The binder covered a surface of strands and loops, in which aromatic side chains lay among charged ones, on a DUF3859 domain-containing protein from unclassified Parabacteroides. All structures and binding effects described here came from computation, not measurement.

Target sequence: MPKIAPVFSIKSYGLYTAWDRGSKDLPKIIKHTLDIPAELGVEFGFILSVKKGKGEILEYCIDHPPFCDEDGKVMPPFVGTYFVNSNDFEFFLGDTIWEPADDKRGTWTLVVSYKGKEVARKCFNIF

Starting binder, a 126-residue nanobody: EVQLVESGGGLVQAGDSLRLSCTASGRTISNYIMAWFRQAPGKEREFVSVIRVASRDRDYADSVRGRFSISADSAKNTVYLQMNSLKPEDTAVYYCAVEEVPYGFGPRSRSFYDHWGQGTQVTVSS

Residues were numbered sequentially along each chain, not by an antibody scheme. Each step edited the baseline, the best binder up to that point.

The first step combined R56I in CDR2 with Y103L in CDR3. The arginine had rested against target E70, and the tyrosine against target F78. Predicted engagement of the target waned sharply. No reliable pose emerged, though losing a positive charge beside a glutamate, or an aromatic pairing, could have contributed.

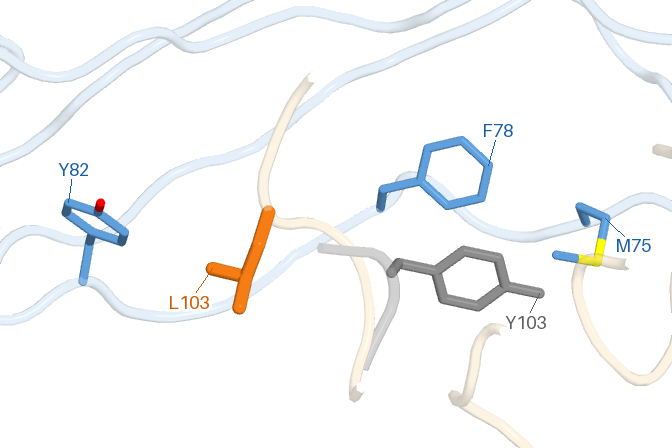
Y103L is overlaid on the baseline pose, with the old side chain gray, the new one orange and target M75, F78 and Y82 blue. In every panel, a dashed line is a polar contact in that particular model; a bond that most other predictions lack is treated as absent in the text.

R52M and S111Q came next. In CDR2, R52 had formed a salt bridge with target D95 and lain against target F78 and W98, while S111 in CDR3 had touched target K24. The model suggested that affinity was left far lower, and it could not place the variant with confidence. Methionine can pack against rings but cannot pair with a carboxylate, a plausible cost.

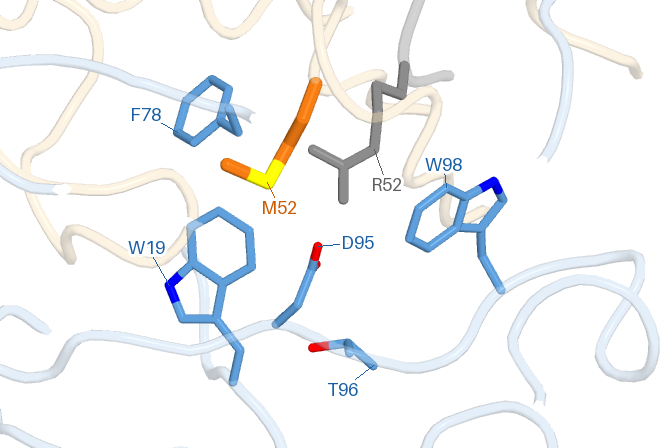
R52M is shown with target F78, D95 and W98.

The binder was then altered by D57N and F105N. D57 in CDR2 had contacted target W98 and paired with target K104, and F105 in CDR3 had covered target Y60, I62, F78, G94 and D95. The modelled grip was greatly loosened, and the pose became uncertain. The amides supplied neither the charge nor the hydrophobic bulk they replaced, and either loss may have mattered.

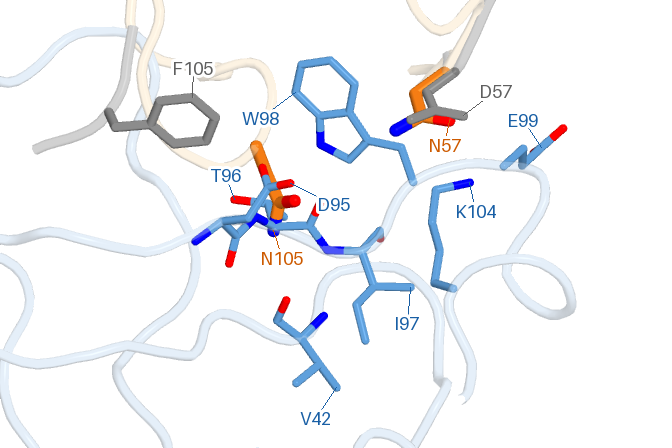
F105N and D57N are overlaid on the baseline pose near target D95, W98 and K104.

A54Y was paired with S109L. A54 in CDR2 had touched target M75 and shared a backbone hydrogen bond with target E70, whereas S109 in CDR3 had only grazed target W19. The pair produced much weaker predicted binding, without a dependable pose. Crowding by the larger side chains was one possible cause.

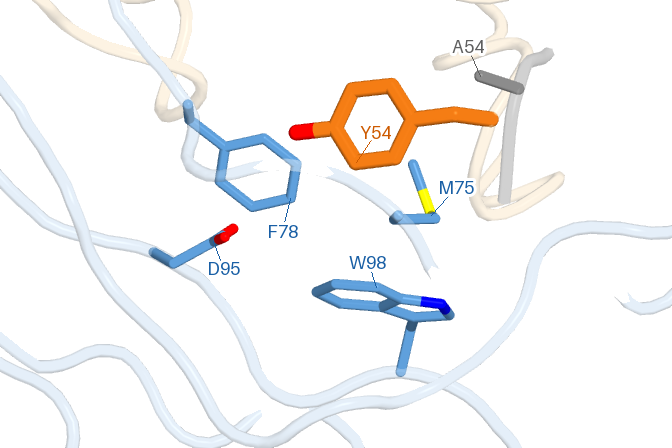
A54Y is shown with target M75, F78 and W98.

F105A removed the ring lying on target Y60, I62 and F78, and R110P replaced a CDR3 arginine that had brushed target R21 and G22. Computed engagement persisted essentially unchanged, and the baseline was retained. The binder shifted: A105 met target F92 and D95, P102 reached target F78, Y103 reached target Y60, and the G104 backbone bonded to target D95, while binder D59 left target W98. This repacking of CDR3 may have compensated for the missing ring.

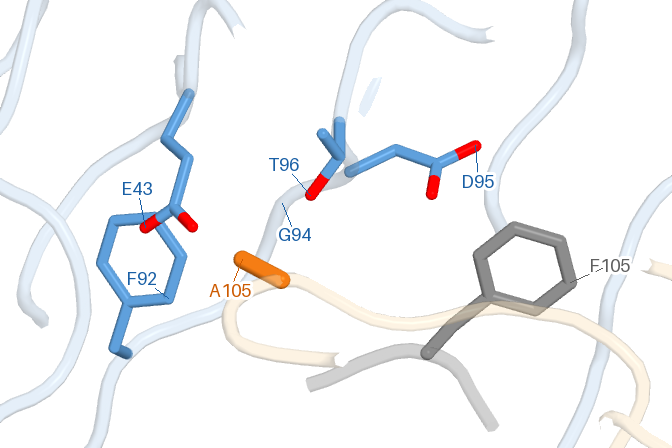
F105A is shown near target F92, G94 and D95, with the old binder overlaid on the new pose.

Y103R and F105L replaced both CDR3 rings that had contacted target F78. The model suggested that affinity was left lower than before. It offered no trustworthy pose, but removing the rings together may have prevented Y103 from standing in for F105.

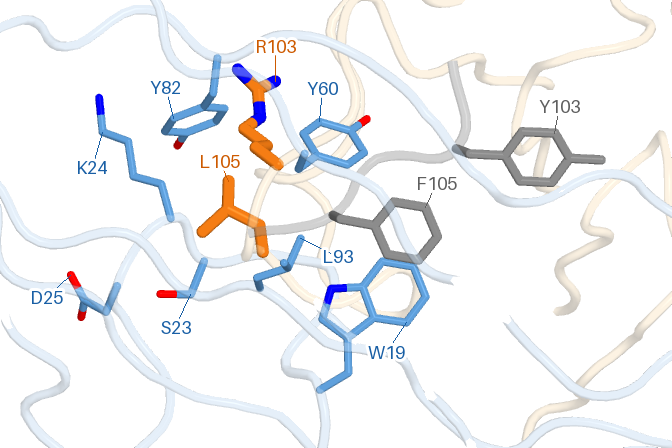
F105L and Y103R are overlaid on the baseline pose near target Y60, Y82 and L93.

The next edits were R58N, at a CDR2 residue bonded backbone to backbone with target E99, and F105E, at the ring spanning target Y60, F78 and D95. The predicted grip was severely loosened, leaving the placement unresolved. Asparagine could in principle have kept the backbone bond, so the likelier liability was a carboxylate on a hydrophobic patch beside target D95.

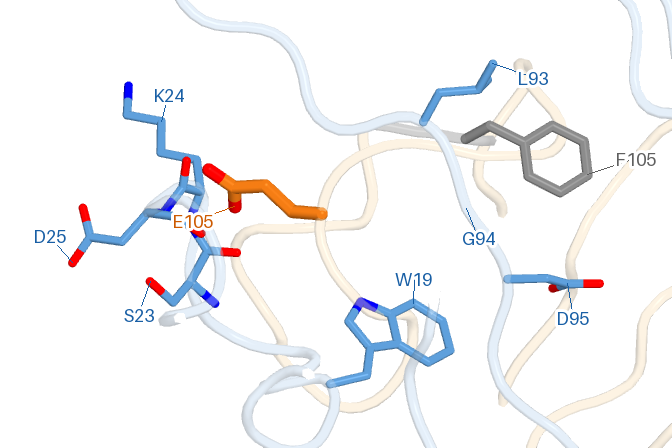
F105E is overlaid on the baseline pose near target L93, G94 and D95.

R52E reversed the charge paired with target D95, and S111T added a methyl group to the serine against target K24. The result was far weaker computed binding, with no credible pose. Repulsion from target D95 was possible, although the similar outcome with neutral methionine suggested that losing the arginine might suffice. Both steps had also enlarged binder residue 111.

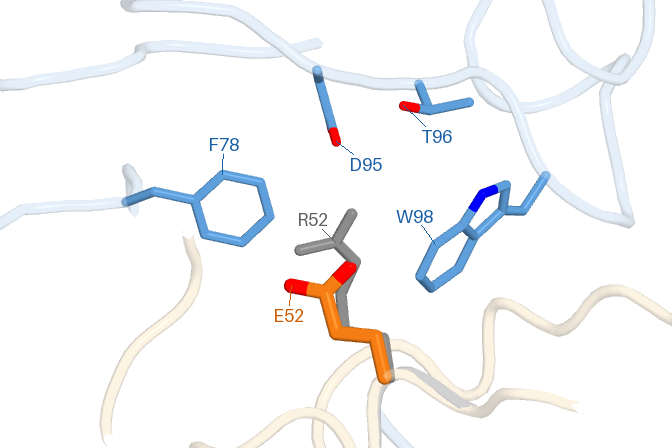
R52E is overlaid on the baseline pose near target F78, D95 and W98.

D57K reversed the charge facing target K104, while R108F replaced a CDR3 residue with no lasting target contact. Predicted engagement waned steeply. The complex could not be modelled reliably, but a lysine facing another lysine would probably have exchanged attraction for repulsion.

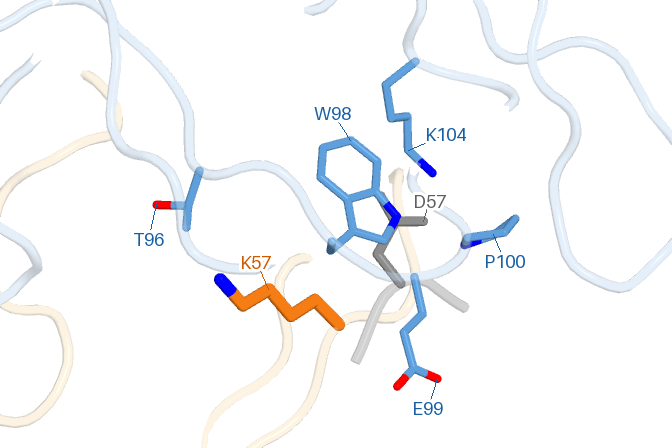
D57K is shown with target W98, E99 and K104.

D57Y and F105S changed the partner of target K104 and the ring over target Y60, I62 and F78. The model put affinity far below that of the baseline, still the starting design, and settled on no pose. As with the paired asparagines, the combined loss of a salt bridge and hydrophobic cover was a reasonable explanation.

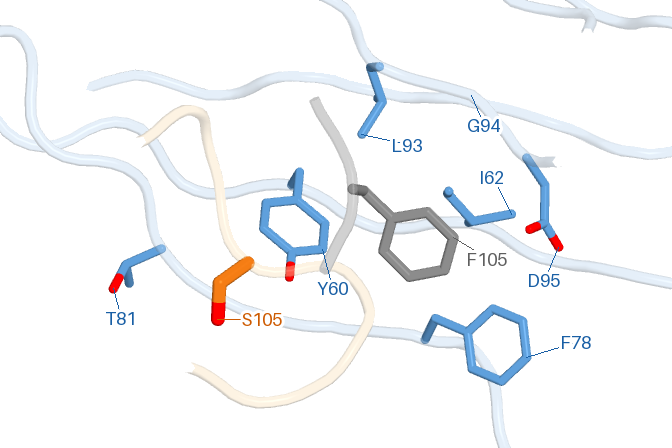
F105S is overlaid on the baseline pose near target Y60, I62 and F78.

The binder was next altered by A54G and S111G, which removed side chains touching target M75 and K24, respectively. Its predicted grip was tightened, and this variant became the baseline. G54 kept the backbone bond to target E70, G111 skimmed target G22, and binder R56 bonded to the backbone of target D69. Binder S55 lost target F67, and binder R56 and S74 lost their contacts with target E70. These contacts did not readily explain the gain, though glycine may have let either loop relax.

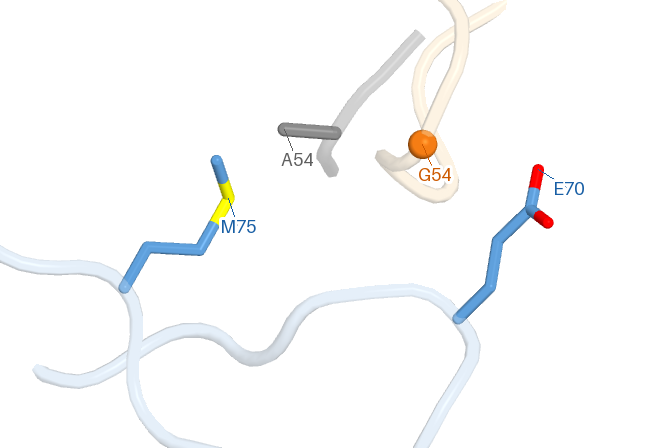
A54G is shown with target E70 and M75.

On this baseline, D57S replaced the aspartate paired with target K104, and F112L replaced a CDR3 ring resting on target K24. The edits produced weaker predicted binding and were dropped. S57 still touched target W98 and L112 still touched target K24, but the salt bridge to target K104 became a hydrogen bond, probably a poorer substitute.

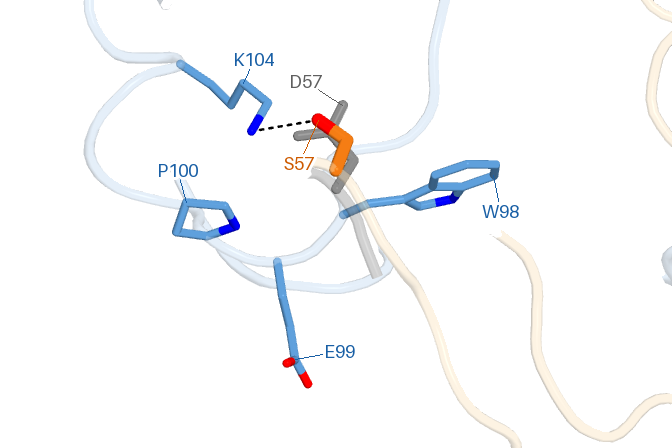
D57S is shown with target W98 and K104.

I51K and R56K both lay in CDR2, where I51 had scarcely reached target W98 and R56 had bonded to the backbone of target D69. Modelled engagement persisted at about the same level, so neither edit was kept. Binder K51 and R58 formed salt bridges with target E70 and E99, respectively, and K56 lay against target D69, E70 and P100. The new ion pairs may only have offset the lost hydrogen bond and the cost of desolvating the charges.

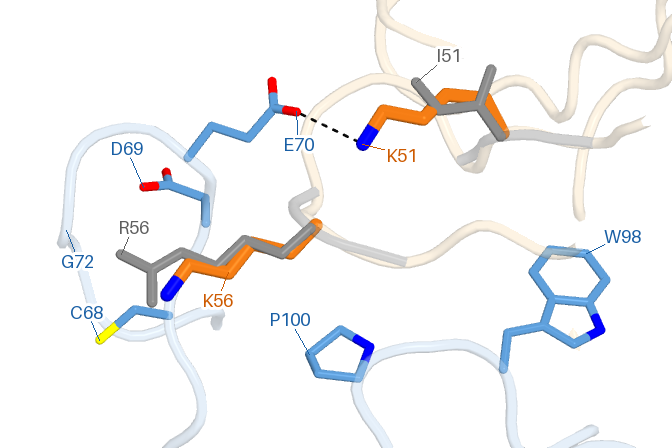
R56K and I51K are shown with target D69, E70 and P100.

G54A restored the methyl group at the residue backbone-bonded to target E70, and R108H replaced an arginine lacking a stable target partner. The model suggested that affinity was left higher, and both edits entered the baseline. In a shifted pose, H108 bonded to the backbone of target K24 and packed against target K24 and L26. A54 regained target M75, binder S55 regained target F67, and binder R56 and S74 again contacted target E70. Histidine's compact, polar ring probably suited this target loop, although its effect could not be separated from the alanine's.

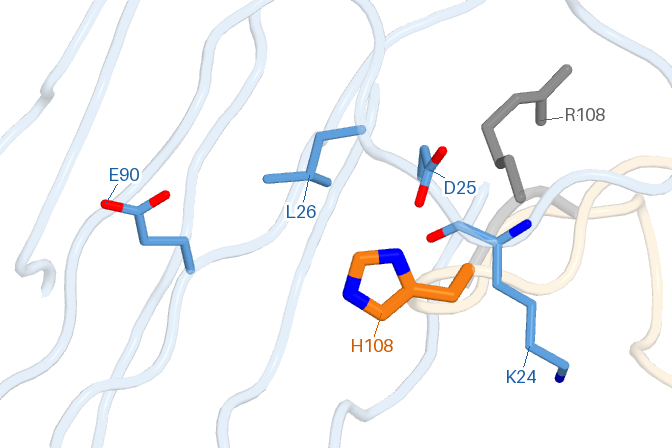
R108H is shown near target K24 and L26, with the old binder overlaid on the new pose.

A54G and D57S were then combined, removing the methyl group on target M75 and the charge paired with target K104. The computed grip was greatly loosened. The pose moved, G54 lost its backbone bond to target E70, and S57 held target K104 by a hydrogen bond alone. Binder S55 and S74 released target F67 and E70, while binder R52 gained target W98 and binder R58 paired with target E70. Since glycine had been tolerated earlier, the likelier cause was the lost salt bridge, perhaps compounded by a more flexible CDR2.

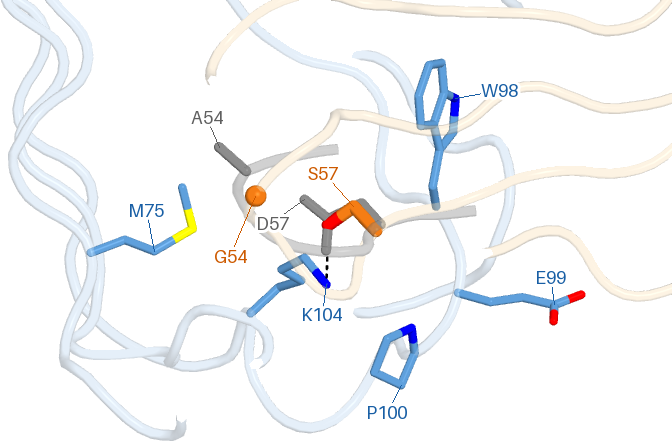
D57S and A54G are shown with target M75, W98 and K104.

The best design was therefore the baseline reached through G54A and R108H, which differed from the start only by R108H and S111G. It was predicted to bind far better than the starting nanobody, with moderate confidence in the interface.

Final sequence: EVQLVESGGGLVQAGDSLRLSCTASGRTISNYIMAWFRQAPGKEREFVSVIRVASRDRDYADSVRGRFSISADSAKNTVYLQMNSLKPEDTAVYYCAVEEVPYGFGPHSRGFYDHWGQGTQVTVSS

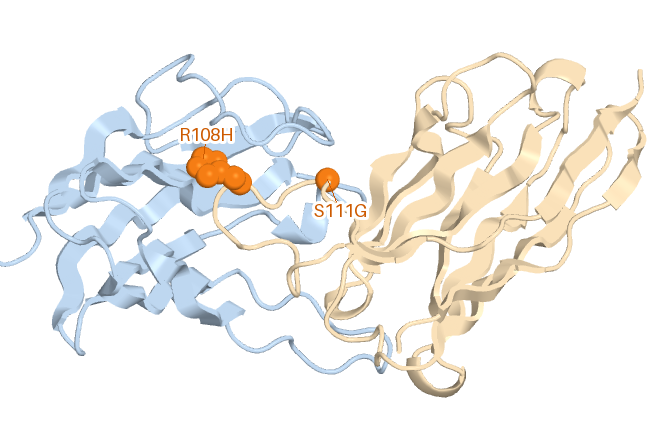
The final complex is shown with the target pale blue, the binder pale orange and side chains differing from the start as orange spheres.

Overall, the predictions favored a CDR2 that matched the target's charges, with R52 against target D95, D57 against target K104, and a small residue at 54 whose backbone could reach target E70. Around these, the unedited I33 and V50 covered target W98, while binder D59 and R65 paired with target R21 and E99. In CDR3 they favored aromatic Y103 and F105 around target F78, histidine at 108 beside target K24 and L26, and glycine at 111. The changes to avoid were replacing R52 or D57, enlarging 54 or 111, and placing a polar side chain at 105, although alanine there was tolerated alongside R110P. Because edits always came in pairs, each of these preferences remained an inference.